Mutating a nanobody against a bacterial PilZ domain

Target, a bacterial PilZ domain-containing protein: MASESADIDRRGQKRYIMREGTYAFLRPPSNKIGQIIDISMSGLAFCYFSTNGASRDAQGLDLLVEEGLCLENIPYTTVNDFVLPNEQPFSQITMRRRCIKFGPLSVKHKQHLQQLIERYGCEA

Starting nanobody (VHH): QVQLVESGGGLVQAGGSLRLSCAASGYTFRGFLVGWFRQAPGKEREGVAAMFTSIEFSLYADSVKGRFTISRDKGKNTVYLQMDSLKPEDTATYYCAAFNARHIPGGRFHWGQGTQVTVSS

Folding the sequences together gives this model.
Amino acid sequence: MASESADIDRRGQKRYIMREGTYAFLRPPSNKIGQIIDISMSGLAFCYFSTNGASRDAQGLDLLVEEGLCLENIPYTTVNDFVLPNEQPFSQITMRRRCIKFGPLSVKHKQHLQQLIERYGCEA
Amino acid sequence: QVQLVESGGGLVQAGGSLRLSCAASGYTFRGFLVGWFRQAPGKEREGVAAMFTSIEFSLYADSVKGRFTISRDKGKNTVYLQMDSLKPEDTATYYCAAFNARHIPGGRFHWGQGTQVTVSS
């Protein structure tokens, strides 16, 4: 995908490469956290490490930045989750990439998500 | 790039405490996910605790919750693992590891050499 021009997800939303300092947290019982790679108004991808295969889904996810919690308890579904190549220093410790689609967002979620993208996003 | 050196391991009686240190060099530790992992003889390496160096967020394996605390020194490139109420089951080689998602095309964890923790009954 081109890094400069806008990248459109399958729902017609512009996709942004996220600057360092943004994280996605899968709420309990999963308790996995990772760095956000890219985001749109309809979903995101993030990378996390695991010792026991793909993480289970949670009821919601949180987005965090250096200044603290940015959005909390966003509904989502997982679209894809796979092991990244070149992450095999020891058995069963893997880096995984998870792609998620947001469920219905509240007005507050949409506003905060837009602000997050404006502050940390770069057009793809 | 980033080099990690663990210290603070040793022999301790059950119920005792140890504090492990993971010192980083390479001046790029900010923005990393840093974790402690352990491997007992004959077992797979498992995650113990992790934190991000740029936000206040820490995670623990269920087996160590309430007994272990991960923390960092904001003025230094150092992450700590305080281990209290140690049990013989905690005996393992403990490794510090650091990861930054911006290195994903290379896909590397940065690992230390490990420090031995032995808990006698």

The site covered a strand surface including target Y23, I33, Q35, C47, F49 and M95, bordered by loops carrying target E20, E66 and F90. Numbering is sequential along each chain, not an antibody scheme, and all mutations are in the binder. Every structure and effect here is a model's prediction, plausible but untested by experiment.

The first variant was I55L in CDR2, where isoleucine lay against target Y23, L64 and E66. Predicted affinity decreased, and the model could not place the binder reliably. The shift in side-chain branching may have mattered, but there were no dependable contacts to show how.

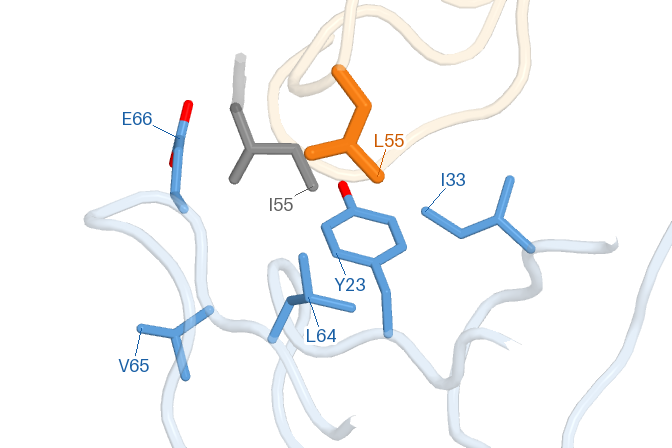
I55L near target Y23, L64 and E66, with the old side chain gray, the new one orange and target residues blue. Here and below, any dashes link polar atoms that lie close in one sampled model; some don't hold up in repeat predictions, and the text doesn't count them.

L59M changed a CDR2 leucine that only grazed target N31 and I33. Predicted affinity held steady. Methionine reached target I33 more fully, apparently to little benefit.

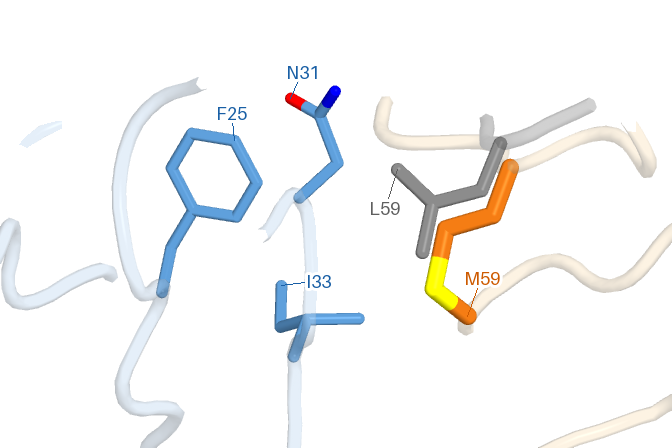
L59M with target F25, N31 and I33.

F52V replaced a CDR2 ring resting on target Y23 and I33. This variant was predicted to bind much more tightly and became the running best. Valine kept only the target Y23 contact, while binder R102 gained a salt bridge to target E20 and binder W111 met target Q88. The ring had probably been too bulky for the surrounding interface to settle.

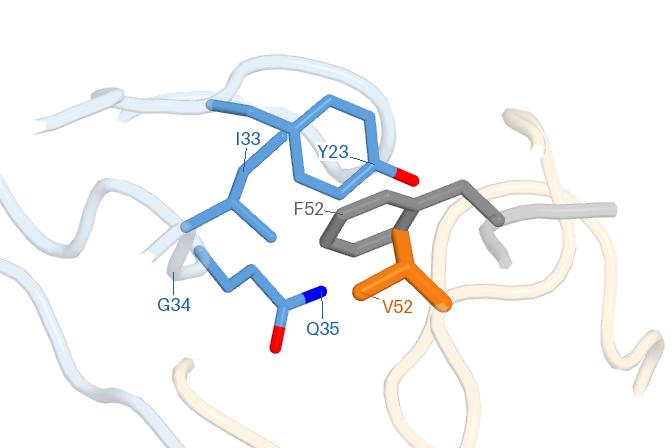
F52V with target Y23, I33, G34 and Q35.

In CDR3, F109L altered a residue touching target F49, N86, F90 and M95. There was no real change in predicted affinity. Leucine retained target F49 and M95 and added target T94, suggesting that a smaller hydrophobe could do the job.

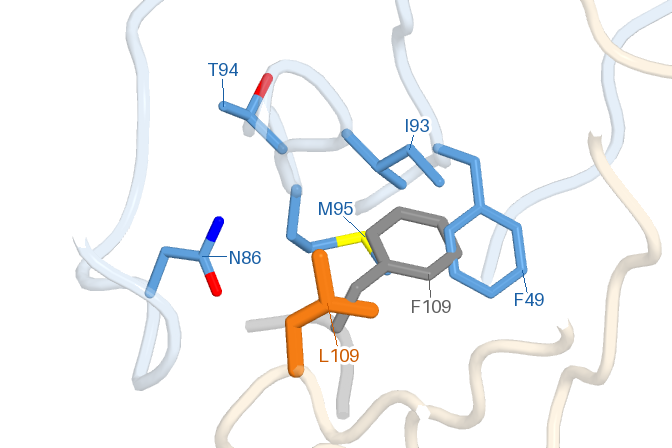
F109L with target F49, N86 and M95, the old binder overlaid on the new pose.

V52W exchanged the valine beside target Y23 for tryptophan. Predicted affinity decreased sharply. Tryptophan touched target Y23, I33, G34 and Q35 and hydrogen-bonded to the target I33 backbone, but the pose shifted, and binder F37 and E44 lost target F90. As with phenylalanine, bulk here seemed to cost more than its local contacts repaid.

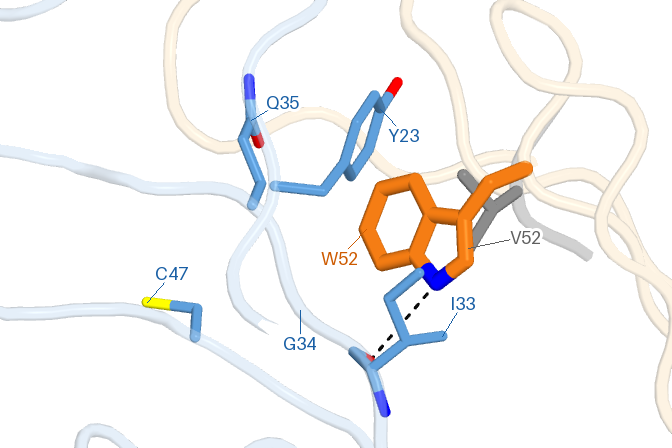
V52W with target Y23, I33, G34 and Q35.

F32V changed a CDR1 residue lying against target E20. The variant was predicted to bind about as tightly as the running best. Valine kept that contact, so the ring was probably dispensable.

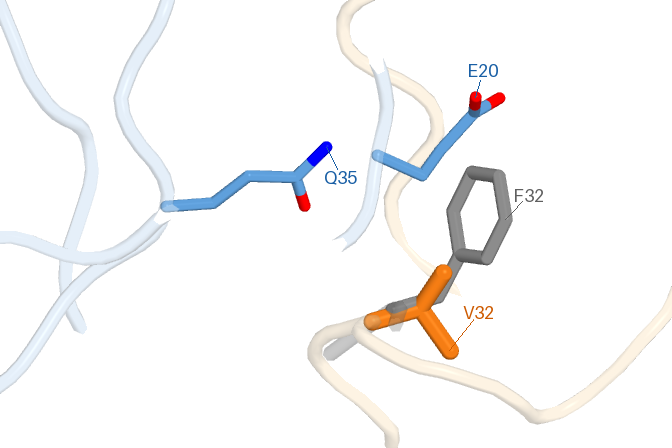
F32V with target E20 and Q35.

F99Y added a hydroxyl to a CDR3 ring nestled against target C47, L84 and M95. A large decrease in predicted affinity followed. Tyrosine lay against target F49 and M95, having left target C47 and L84. That nonpolar pocket likely had no place for a polar group.

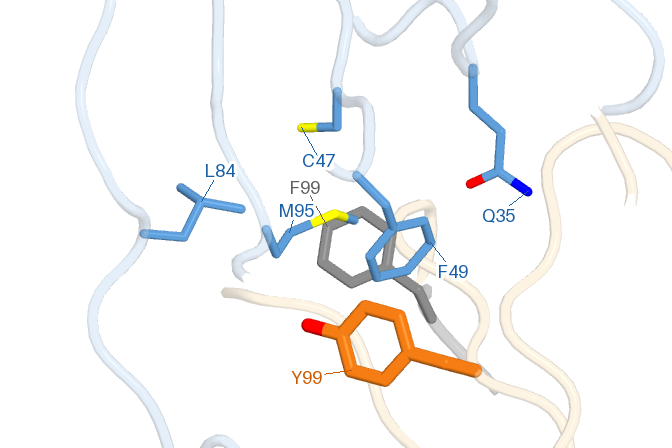
F99Y with target C47, F49, L84 and M95.

I55P revisited the CDR2 isoleucine, which by now touched target I33. Predicted affinity stayed level. Proline contacted target Y23, and binder V52 picked up target I33. The position may favor compact shapes, although leucine had been tried with F52 still present, which clouds the comparison.

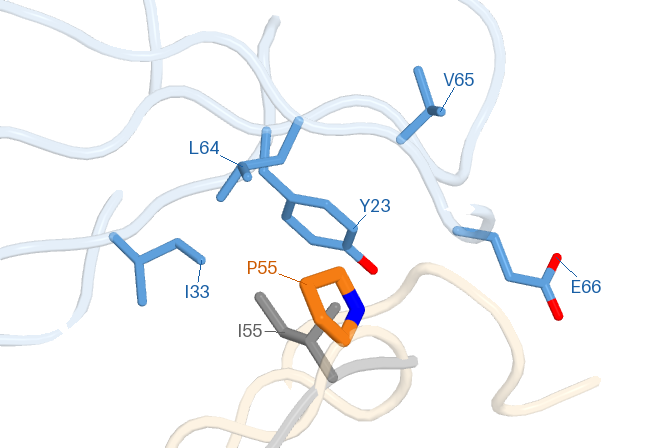
I55P with target Y23, I33 and E66.

V34Q, in CDR1, replaced a valine that just brushed target F49. The result was predicted to bind far more weakly. Glutamine made no lasting target contact, so the interface offered little explanation. This position usually points into the nanobody core, where a polar group could disturb the fold.

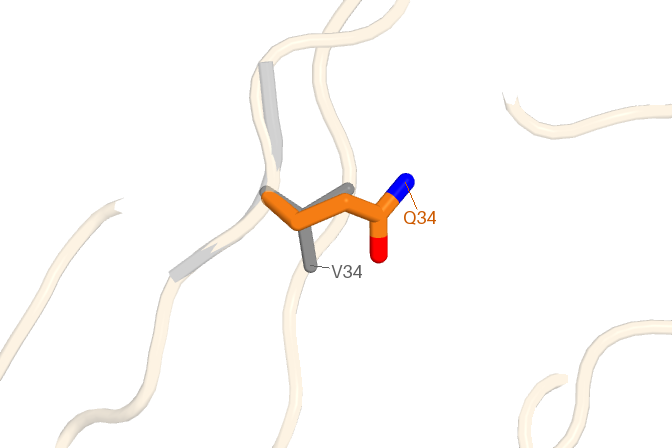
V34Q, the old binder overlaid on the new pose, with no target residue near enough to draw.

F57W/L59W enlarged CDR2 residues that touched, respectively, target I33 and target F49, T51 and I93. Predicted affinity decreased steeply, and no trustworthy pose emerged. Crowding is plausible, but neither tryptophan could be blamed individually.

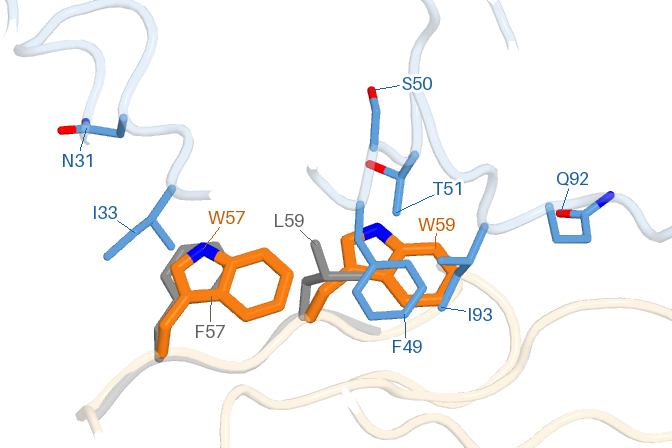
F57W/L59W with target I33, F49, T51 and I93, the variant overlaid on the earlier pose.

R30A removed a CDR1 arginine that formed a salt bridge with target E66. Predicted affinity was essentially unchanged. Alanine only skimmed target E20 and E66. The charge pair had presumably been worth little, as is common where water competes for both partners.

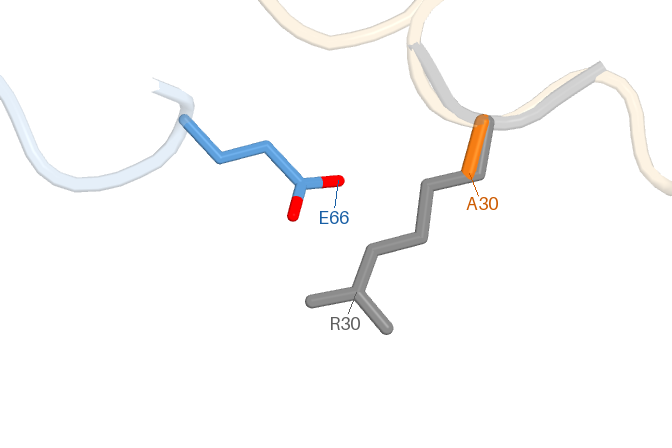
R30A with target E66.

F57G took away the CDR2 side chain covering target I33. This variant was predicted to bind much more weakly, with no reliable placement on the target. Losing hydrophobic cover, loosening the loop with glycine, or both could account for that.

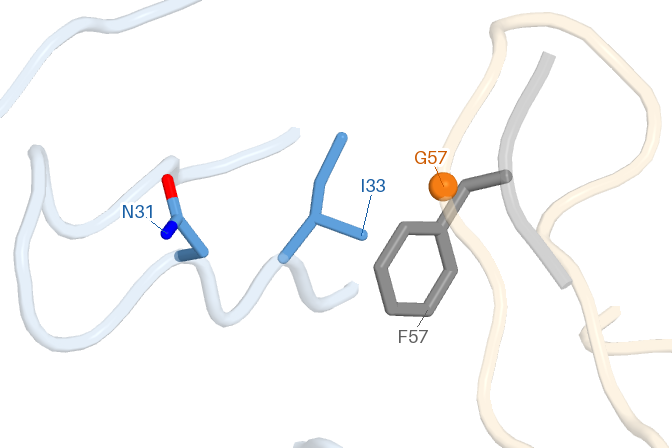
F57G with target N31 and I33.

L33Q changed a CDR1 leucine set against target Q35, F49 and M95. Predicted affinity increased, and the mutation joined F52V in the running best. Glutamine preserved those contacts and added hydrogen bonds to target Q35 and the target C47 backbone. Its amide likely satisfied polar groups that leucine could only cover. The salt bridge from binder R102 to target E20 disappeared without preventing the gain.

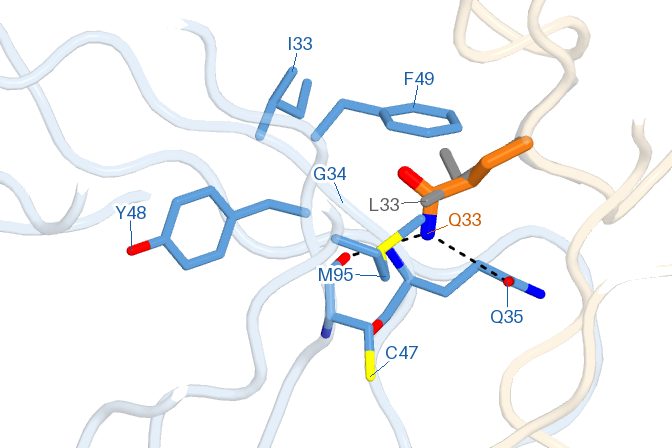
L33Q with target Q35, C47, F49 and M95.

F99Q put an amide in place of the ring contacting target C47, L84 and M95. Predicted affinity decreased greatly, and the model found no convincing pose. Together with the tyrosine result, this pointed to a pocket that disfavors polar side chains.

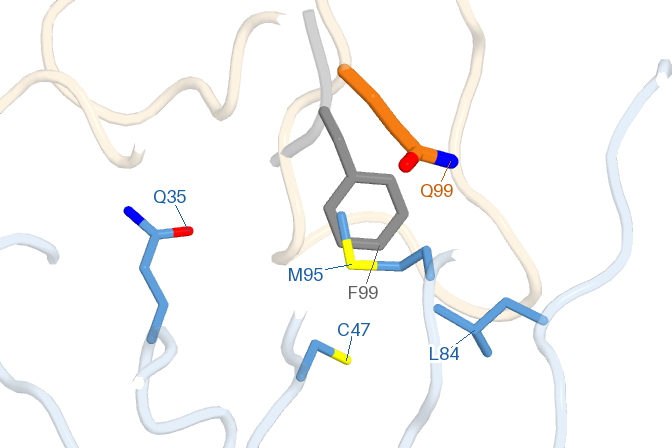
F99Q with target C47, L84 and M95.

S54L/R102Q changed a CDR2 serine hydrogen-bonded to target Y23 and E66, along with a CDR3 arginine then resting on target I17. The pair was predicted to bind more tightly, and both were carried into the running best. Leucine spread across target Y23, L64, V65 and E66, while glutamine lay against target E20 and G21. Binder Q33 also gained a hydrogen bond to the target Q35 backbone. Added hydrophobic burial may have helped, but neither mutation was tried alone, so the credit could not be divided.

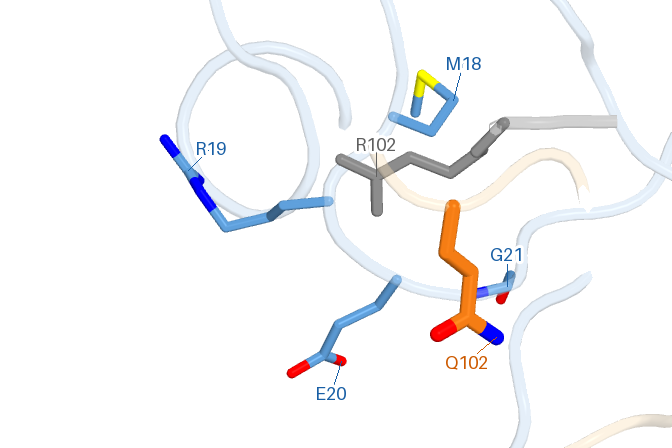
R102Q with target M18, R19, E20 and G21, the old binder overlaid on the new pose.

G31N/I104P altered a CDR1 glycine with a backbone hydrogen bond to target Y23 and a CDR3 isoleucine at the fringe of target I17. Predicted affinity hardly moved. Asparagine touched target E20, and proline had no persistent contact. Binder Q102 gained hydrogen bonds to the target M18 and I36 backbones while binder H103 lost its backbone pairing with target M18, so the changes may have cancelled.

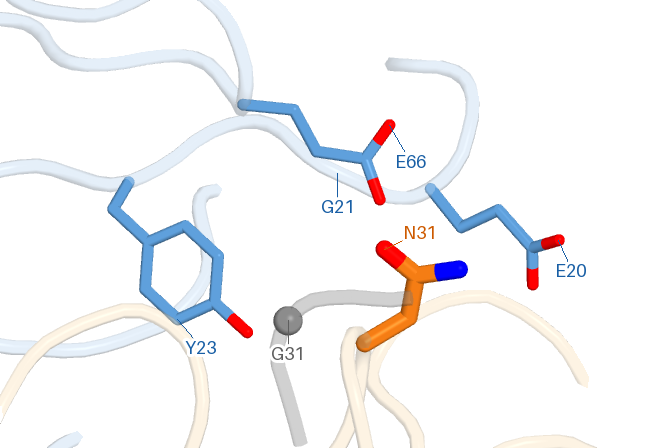
G31N with target E20, G21, Y23 and E66.

The best design overall was L33Q/F52V/S54L/R102Q, which had a confidently modelled interface and was predicted to bind much more tightly than the starting nanobody.

Final sequence: QVQLVESGGGLVQAGGSLRLSCAASGYTFRGFQVGWFRQAPGKEREGVAAMVTLIEFSLYADSVKGRFTISRDKGKNTVYLQMDSLKPEDTATYYCAAFNAQHIPGGRFHWGQGTQVTVSS

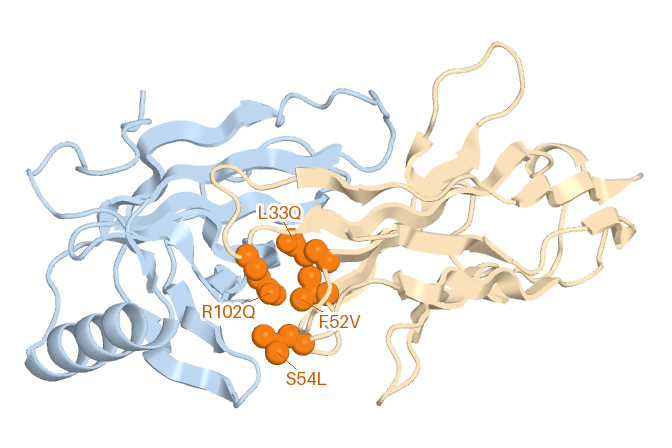
The final complex, target pale blue and binder pale orange, with side chains that differ from the start as orange spheres.

For this target, the predictions favor a hydrophobic interface with carefully placed polar groups. At binder position 99 they favor phenylalanine against target C47, L84 and M95, and at 33 a glutamine able to hydrogen-bond with target Q35 and the target C47 backbone. Around target Y23 and I33, they favor a small hydrophobe at binder 52, phenylalanine at 57 and isoleucine or proline at 55. Leucine at 54 and glutamine at 102 are supported only as a pair. Binder 109 can be phenylalanine or leucine against target F49 and M95. Framework residues F37, R45 and W111 of the binder surround target F90 in the model, though they were never varied.

The predictions argue against large rings at binder 52, polar side chains at 99, glutamine at 34, glycine at 57, tryptophans at both 57 and 59, and, at least in the starting design, leucine at 55. Salt bridges to target E20 and E66 appear dispensable, and extra contacts are not expected to help if the side chain making them displaces the rest of the binder.